# Substitutions in an antibody Fv against a DUF2703 domain-containing protein

The target was a DUF2703 domain-containing protein from Chloroflexota, possibly a single domain of it.

Target sequence: MEKIQFLFIEECPSTEQTWNDLLDCLNILGITIQPERIAIQDDFEAEFHCFQGSPSIKVDGVDLWKRDQAEFHMGYRSYTTPDGLSDRPTQEMLTDQLKLHL

Its site centred on an acidic, aromatic helical stretch (Asp43, Phe44, Glu45, Glu47, Phe48 and His49), bordered by loop residues Gln41, Asp42, Cys50 and Phe72.

Starting Fv: VH: DVQLQESGPGLVKPSQSLSLTCTVTGYSITSEGLFNWIRQFPGNKLEWMGYINNGGRTKYNPSLKSRISITRDTSKNQFFLQLNSVTTEDTATYYCAIWTLYEQYWGQGTLVTVSA VL: DIVLTQSPTIMSVSPGEKVTLTCSASSSVNGKSIYWYQQKPGSSPKVWIYSASNLASGVPARFSGSGSGTSYSLTISSMEAEDAASYFCLQRNKFPFTFGGGTKLELK

Folding the sequences together gives this model.
């Protein structure tokens, strides 16, 4: 694990909570890599970053919830959580995904 | 020094396919970027045709429908344009270009004439 | 598709005059996605202004870019002979990426 990227749209209401959850997960796991914040501003940047929707987290260039048929454009994404569809992952989901890259 | 050079036939007959090669030096086509084809018609109108990205994913202008294909050969650091079923309206100067977050690199362009 | 309309199509300007070229979008565009190109005959287009207002490397300070939403402009504070060229705008905000029809700027 060498690089962590947090990708978002400025207007996304889930941005700060997801960011704070990411920082908490990294701290709990003892991961000292500082994640990079990347604001996606247009469809060009969405394609450039393989952005699957706000918010997204990539580890070593790969989205933690990569979808094979994803469209890359300015937009939001949904996460399937134990409590149903959500506009962001739970902290437990994020911790579990980060553990797979340790 | 990043350089792009278009190559291919300058004359193509109607109903045939137009095939062009972009040879890239000084930048890897697997590096971050969009590897684009753009054409310029007589009268100077520019059209973005499509790209292949550093991972091999393509996106095409809907105006070209299913006539366009962009491919690459990473071992030769080249990417390719194929345009099927051409007509005289496809006569244009064809450019390849690398578009990154901060930089754009363009080839010199190659004229392709579609004529009987 | 986002249509970019450039007016006028041809403009003739005397040396030293102020020039304003316009690019109007059919729907709102993020200014960071707006590029201007200068093209001289026989050459490929060159990025002249990026992200609506930033001059590309080597572009003279007499050039400036401005605008937001649906209205963008390129301004030359004082026309010089070397500025005679065609100028195009591009949006990369939304697929498909589209160019304006261009303005040919001529020295009178």
């Amino acid at each position: 694990m060498e690089k962590i990227q947090f990708l978002f749209i400025e207007e996304c209401p889930s941005t700060e909570q997801t960011w704070n959850d990411l920082l908490d997960c990294l701290n709990i796991l003892g991961i000292t890599i500082q994640p990079e914040r990347i604001a996606i501003q247009d469809d060009f940047e969405a394609e450039f970053h393989c952005f699957q929707g706000s918010p997204s987290i990539k580890v070593d260039g790969v989205d933690l919830w990569k979808r094979d048929q994803a469209e890359f454009h300015m937009g939001y994404r949904s996460y399937t959580t134990p409590d149903g569809l959500s506009d962001r992952p739970t902290q437990e989901m994020l911790t579990d995904q980060l553990k797979l890259h340790l | 020094d990043v350089q792009l050079q278009e190559s291919g036939p300058g004359l193509v007959k109607p109903s045939q396919s137009l095939s062009l090669t972009c040879t890239v030096t000084g930048y890897s086509i697997t590096s971050e970027g969009l590897f684009n084809w753009i054409r310029q018609f007589p009268g100077n109108k520019l059209e973005w045709m499509g790209y292949i990205n550093n991972g091999g994913r393509t996106k095409y202008n809907p105006s070209l429908k299913s006539r366009i294909s962009i491919t690459r050969d990473t071992s030769k650091n080249q990417f390719f344009l194929q345009l099927n079923s051409v007509t005289t309206e496809d006569t244009a100067t064809y450019y390849c270009a690398i578009w990154t977050l901060y930089e754009q690199y363009w080839g010199q362009g190659t004229l392709v004439t579609v004529s009987a | 598709d986002i249509v970019l309309t450039q007016s006028p199509t041809i403009m003739s300007v005397s040396p030293g005059e102020k020039v304003t070229l316009t690019c109007s979008a059919s729907s709102s565009v993020n200014g960071k996605s707006i590029y201007w190109y200068q093209q001289k005959p026989g050459s490929s287009p060159k990025v002249w202004i990026y992200s609506a207002s930033n001059l590309a490397s080597g572009v003279p300070a007499r050039f400036s870019g401005s605008g937001s939403g649906t209205s963008y402009s390129l301004t030359i504070s004082s026309m010089e002979a070397e500025d005679a060229a065609s100028y195009f705008c591009l949006q990369r905000n939304k697929f498909p990426f589209t160019f304006g029809g261009g303005t040919k700027l001529e020295l009178k």

Binder residues are marked VH or VL and numbered sequentially along each chain, and unmarked residues belong to the target. All structures and outcomes were computed, and none was confirmed by experiment.

Variant 1. The VL S33K and VL F97M substitutions were predicted to compromise affinity severely. VL Ser33 in CDR-L1 had hydrogen-bonded to Asp42, and VL Phe97 in CDR-L3 had packed against Phe44. The variant could not be placed reliably on the target. Lysine complements aspartate in charge, but may have been too long for the space serine occupied.

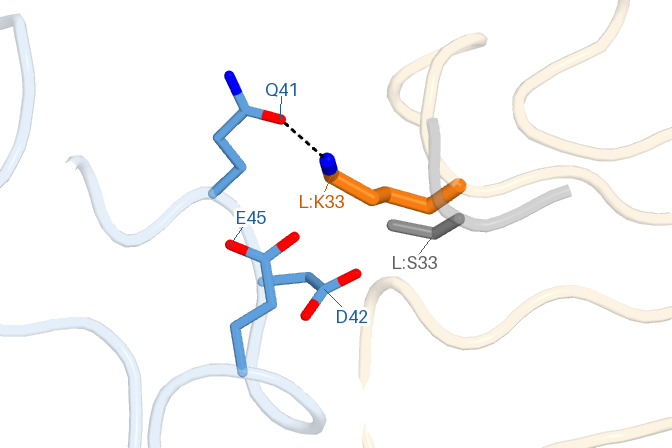
VL S33K near Gln41, Asp42 and Glu45, with the old side chain gray, the new one orange and target residues blue. Each close-up shows one of several predicted models, with close polar atoms joined by dashes; the description keeps to bonds found in a majority of the models.

Variant 2. VL F95L with VL F97L made predicted binding no different. In CDR-L3, VL Leu95 kept the backbone hydrogen bond to Asp43 and the packing on Glu47, but no longer packed on Asp43. VL Leu97 only grazed Phe44. A new salt bridge from VH Lys59 to Glu71 may have offset these losses. The starting design was retained.

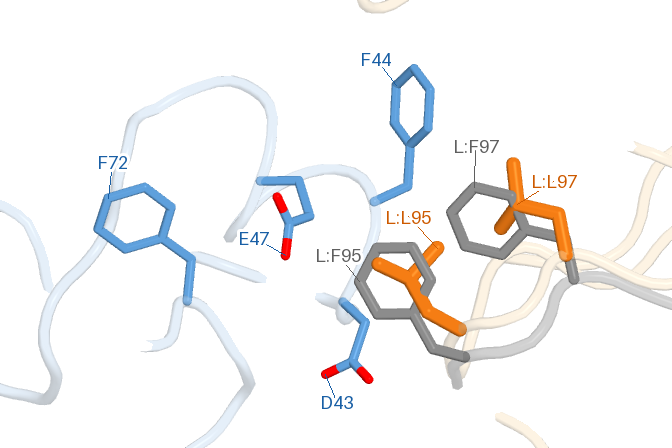
VL F95L and VL F97L with Asp43, Phe44, Glu47 and Phe72.

Variant 3. With VH L101I and VL F95Y, affinity was expected to decrease. VH Leu101 in CDR-H3 had rested against Phe48, and VL Phe95 against Asp43 and Glu47. Isoleucine branches closer to the backbone and tyrosine adds a hydroxyl, so either could have disturbed the fit, but the model gave no dependable pose to judge from.

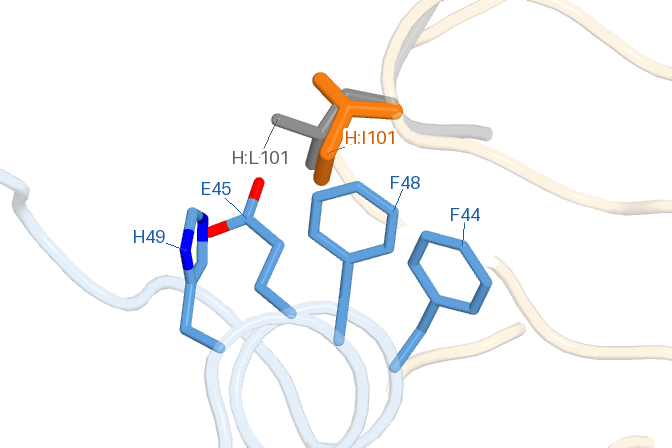
VH L101I beside Phe44, Glu45, Phe48 and His49.

Variant 4. Given VH G33Y and VL S33R, the target was predicted to be held far more weakly. VH Gly33 in CDR-H1 had lain at the edge of Phe48, while VL Ser33 had bonded to Asp42. Both small residues became bulky ones, which suggested crowding, although the placement of the Fv was too uncertain to show it.

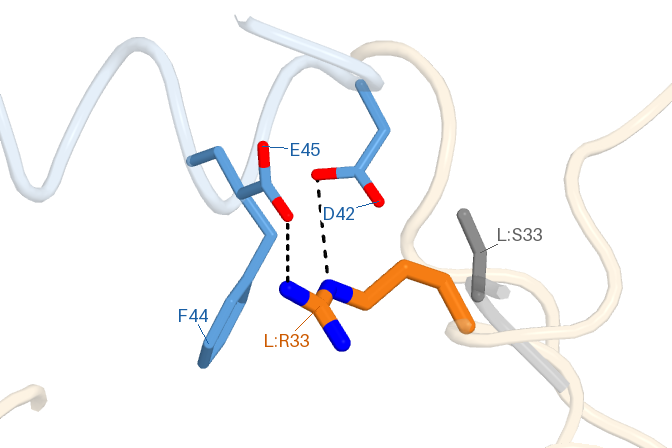
VL S33R near Asp42, Phe44 and Glu45.

Variant 5. The VH T100S and VL F95G substitutions lowered the modelled affinity. VH Ser100 in CDR-H3, like the threonine, hardly reached Phe44 or Phe48. VL Gly95 kept the backbone hydrogen bond to Asp43 but had no side chain to lay against Asp43 or Glu47. That lost packing was a plausible cause, though it was not tested alone.

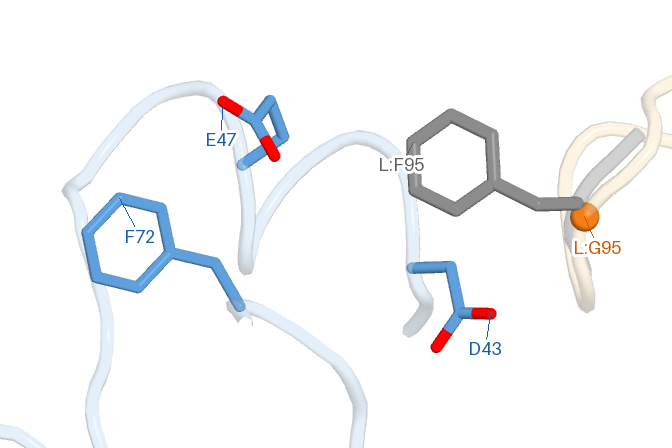
VL F95G with Asp43, Glu47 and Phe72.

Variant 6. VL R92Y with VL F95Y made computed binding weaker. In CDR-L3, VL Arg92 had packed on Phe44 and shared a backbone-to-backbone hydrogen bond with it. The tyrosine packed on Asp42 and Phe44 but lost that bond, perhaps because its ring shifted the loop. VL Tyr95 kept its Asp43 contacts but left Glu47, and VL Ser33 stopped packing on Asp42.

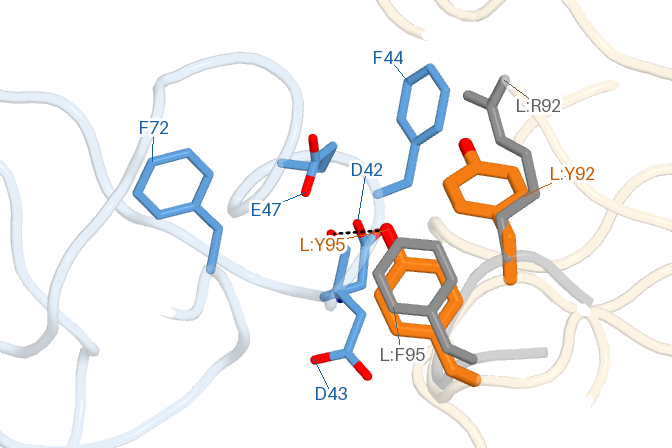
VL R92Y and VL F95Y among Asp42, Asp43, Phe44, Glu47 and Phe72.

Variant 7. With VH L34V and VL S33T, predicted affinity fell sharply. VH Leu34 in CDR-H1 had packed on Phe44, and VL Ser33 on Asp42. No credible complex emerged. Valine has less reach than leucine, and threonine adds a methyl beside the bonding hydroxyl, so at least one position seemed sensitive to small changes in shape.

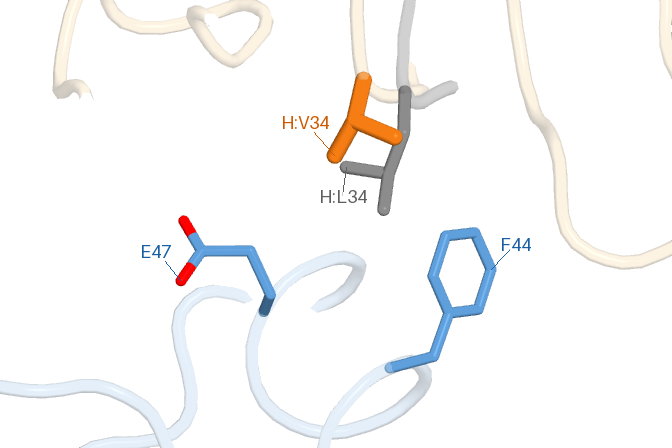
VH L34V near Phe44 and Glu47.

Variant 8. Given VH L34S and VL R92M, the target was expected to be held more weakly. VL Met92 preserved both the backbone bond and the packing with Phe44. The small, polar VH Ser34, however, scarcely met that ring. VH Leu101 gained contact with Phe44, apparently without making up for the lost hydrophobic cover.

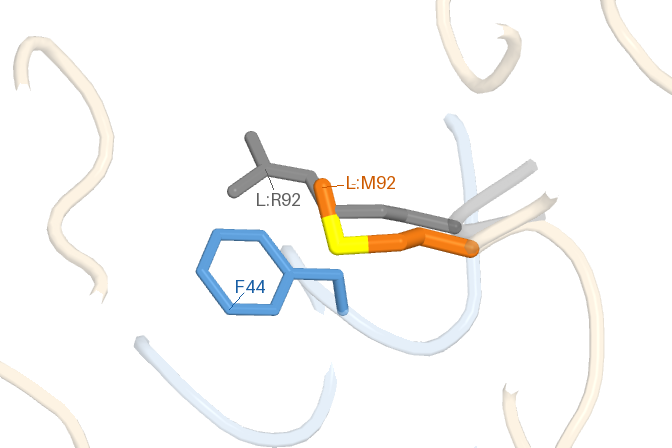
VL R92M beside Phe44.

Variant 9. The VH E32R and VH G33S substitutions left predicted affinity about unchanged. In CDR-H1, VH Arg32 packed on Phe48 as the glutamate had and added a hydrogen bond to its backbone. It also brought a positive charge close to the target's Lys58, which may have cancelled the benefit. VH Ser33 remained marginal to Phe48. Neither substitution was kept.

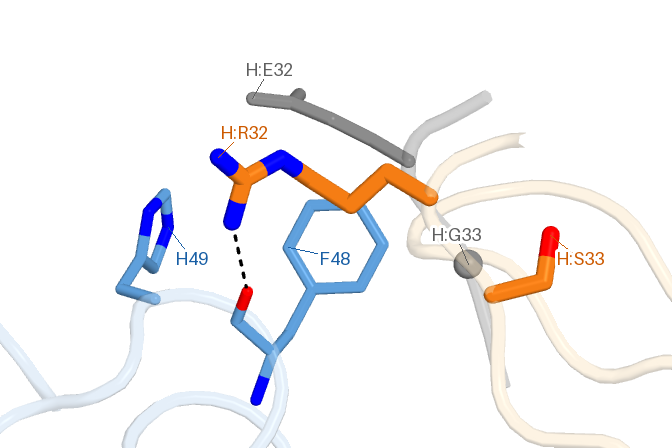
VH E32R and VH G33S next to Phe48 and His49.

Variant 10. VH E32Q with VL K32V made predicted binding stronger. VH Gln32 kept the Phe48 packing and gained a hydrogen bond to its backbone, which an amide can donate without arginine's charge. VL Val32 in CDR-L1 packed on Gln41 as the lysine had. Elsewhere, VH Leu34 reached Glu47 and VH Arg57 formed a salt bridge with Glu71, while VL Ser33 lost its hydrogen bond to Asp42. Neither substitution could be credited alone, and both were carried forward in the best design so far.

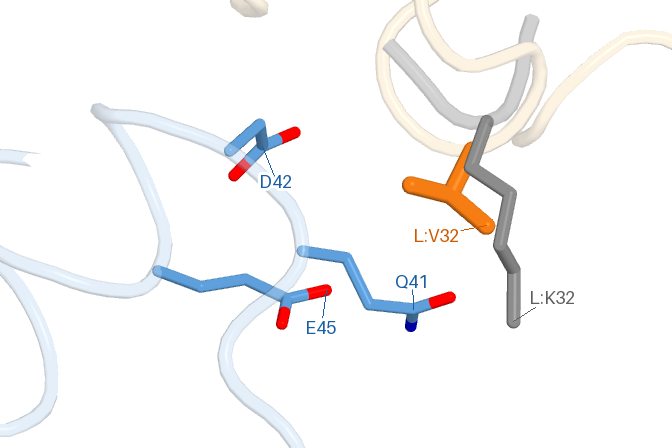
VL K32V near Gln41, Asp42 and Glu45.

Variant 11. With VL R92F and VL F97Y added to that design, affinity was expected to drop steeply. Both original residues had packed on Phe44, and VL Arg92 had also bonded to its backbone. A new ring and an extra hydroxyl may have overfilled the space around Phe44, but the resulting pose was too uncertain to confirm this.

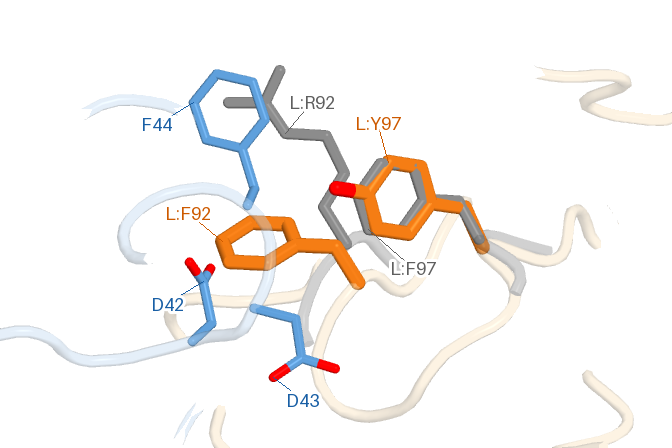
VL R92F and VL F97Y, laid onto the earlier design's pose, with Asp42, Asp43 and Phe44.

Variant 12. Given VH T100S and VL N93L, the target was predicted to be held much more weakly. VL Leu93 in CDR-L3 retained the asparagine's packing on Asp42 and backbone bond with Asp43. VH Ser100 stayed peripheral, and VL Arg92 even gained a salt bridge with Asp42. The contacts did not explain the loss, though leucine is generally a poorer neighbour for aspartates than asparagine is.

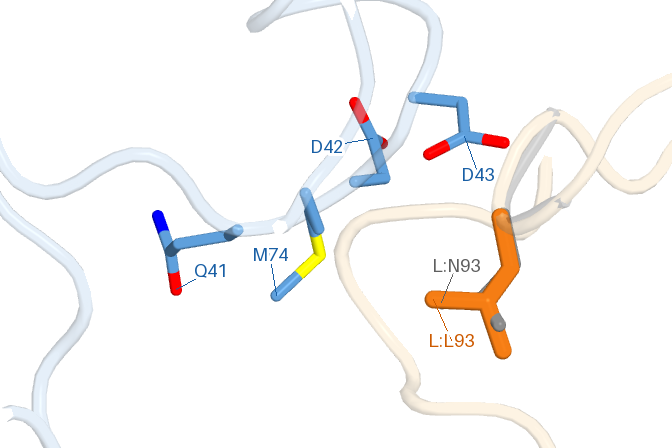
VL N93L among Gln41, Asp42, Asp43 and Met74.

Variant 13. The VH Q32H and VH L101V substitutions greatly reduced the computed affinity. Both original residues had packed on Phe48, with VH Gln32 also bonding to its backbone. The model found no reliable arrangement for the complex. A stiffer histidine and a shorter valine might have loosened the hold on Phe48 from two sides.

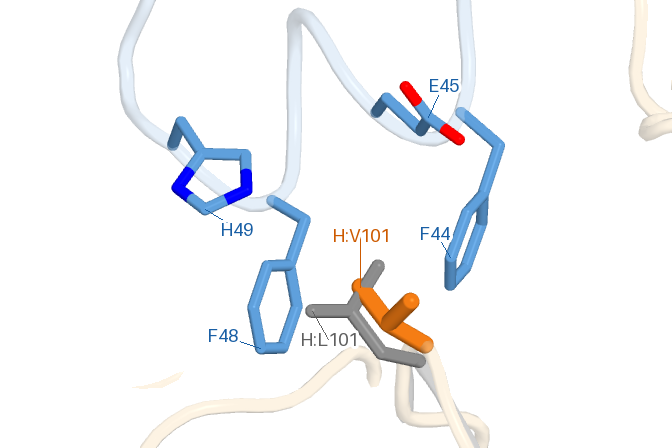
VH L101V beside Phe44, Glu45, Phe48 and His49.

Variant 14. VH N53P with VH T100Y made little difference to predicted binding. VH Tyr100 packed on Phe48, which the threonine had only brushed. In CDR-H2, VH Pro53 could not supply the asparagine's hydrogen bond to Glu47, and VH Arg57 lost both its Glu47 salt bridge and its Phe72 packing. Gains and losses appeared to balance, and variant 10 remained the best design so far.

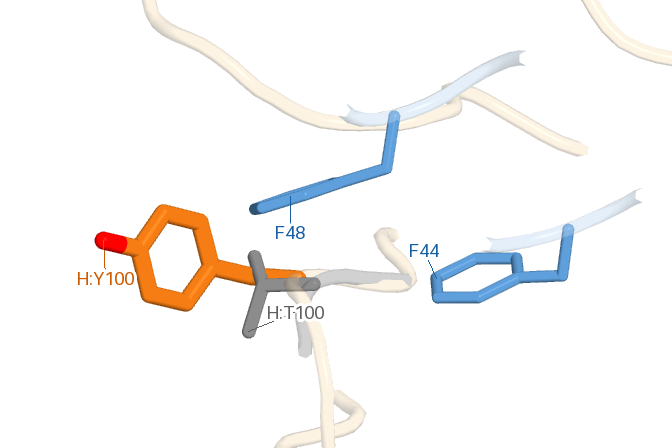
VH T100Y with Phe44 and Phe48.

Variant 15. With VH R57H and VL F95L, affinity was expected to increase. VH His57 in CDR-H2 kept the packing on Phe72 but gave up the arginine's salt bridges with Glu47 and Glu71 and its hydrogen bond to the Ala70 backbone. VL Leu95 kept the backbone bond to Asp43 and shifted its packing from Asp43 to Glu47. VL Ser33 regained its hydrogen bond to Asp42 and VL Phe97 reached Asp43, while VH Asn53 lost its bond to Glu47. A better overall fit may have outweighed the lost polar contacts. Both substitutions were carried forward.

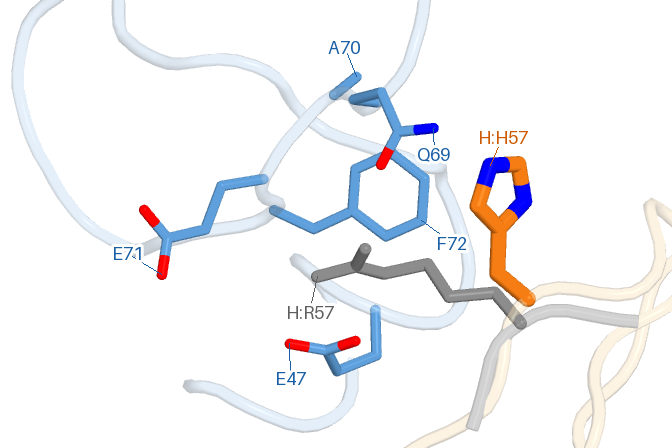
VH R57H near Glu47, Gln69, Ala70, Glu71 and Phe72.

Variant 16. Given VH Q32V and VH L34Y, the target was predicted to be held far less tightly than by variant 15. Valine could not donate VH Gln32's hydrogen bond to Phe48, and tyrosine was possibly too large for the place where VH Leu34 had met Phe44 and Glu47. No trustworthy pose was available to check either idea.

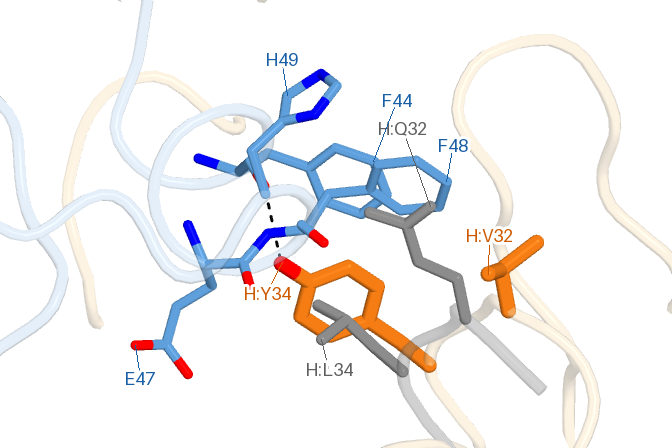
VH Q32V and VH L34Y with Phe44, Glu47, Phe48 and His49.

Variant 17. The VL S33P and VL R92W substitutions cut predicted affinity drastically. Proline removed the hydroxyl with which VL Ser33 could bond to Asp42, and tryptophan put a broad ring where VL Arg92 had packed on and bonded to Phe44. The binding geometry was unresolved, so the new contacts were unknown.

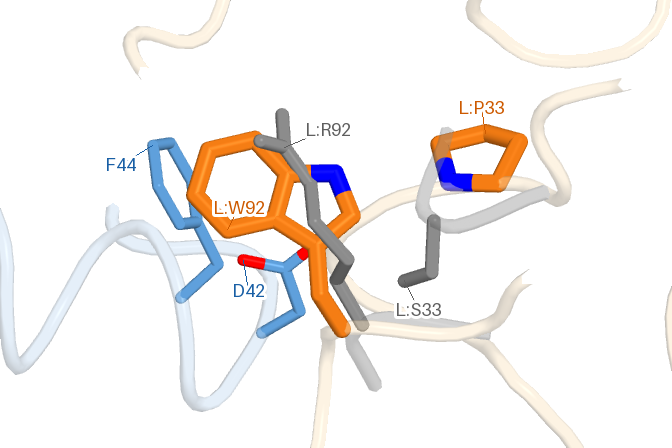
VL S33P and VL R92W, laid onto the earlier design's pose, with Asp42 and Phe44.

The best design overall was variant 15, carrying VH E32Q, VH R57H, VL K32V and VL F95L. It had a confidently modelled interface and was predicted to bind far better than the starting Fv.

Final Fv: VH: DVQLQESGPGLVKPSQSLSLTCTVTGYSITSQGLFNWIRQFPGNKLEWMGYINNGGHTKYNPSLKSRISITRDTSKNQFFLQLNSVTTEDTATYYCAIWTLYEQYWGQGTLVTVSA VL: DIVLTQSPTIMSVSPGEKVTLTCSASSSVNGVSIYWYQQKPGSSPKVWIYSASNLASGVPARFSGSGSGTSYSLTISSMEAEDAASYFCLQRNKLPFTFGGGTKLELK

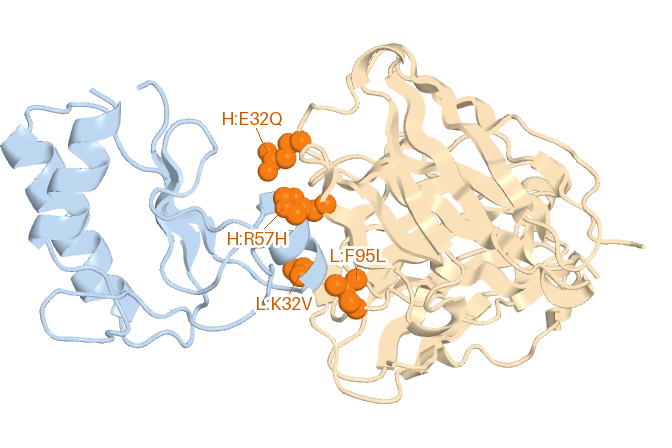
The final complex, with the target pale blue, the binder pale orange and side chains that differ from the start as orange spheres.

The predictions favored close hydrophobic cover of the target's two helical phenylalanines. Phe44 was enclosed by VH Leu34, VH Trp99, VL Phe97 and VL Arg92, while Phe48 was met by VH Leu101 and a neutral hydrogen-bond donor, VH Gln32. Along Gln41 to Phe44, they favored a small hydroxyl side chain at VL position 33 for Asp42, with backbone hydrogen bonds involving VL Asn30, Arg92, Asn93 and Leu95. Glu47 took a hydrogen bond from VH Tyr51, a salt bridge from VH Lys59 and packing from VL Leu95. VH His57 sufficed against Phe72, as did VL Val32 against Gln41.

Because substitutions came in pairs, the cautions are inferences. The predictions went against every variant that replaced VL Ser33, VH Leu34 or VH Leu101, or put an aromatic ring at VL position 92. Tyrosine or glycine at VL position 95, leucine at VL position 93 and serine at VH position 100 also appeared only in variants predicted to bind more weakly. Although the site was acidic, no variant that added a positive charge improved the prediction, and close fit seemed to matter more.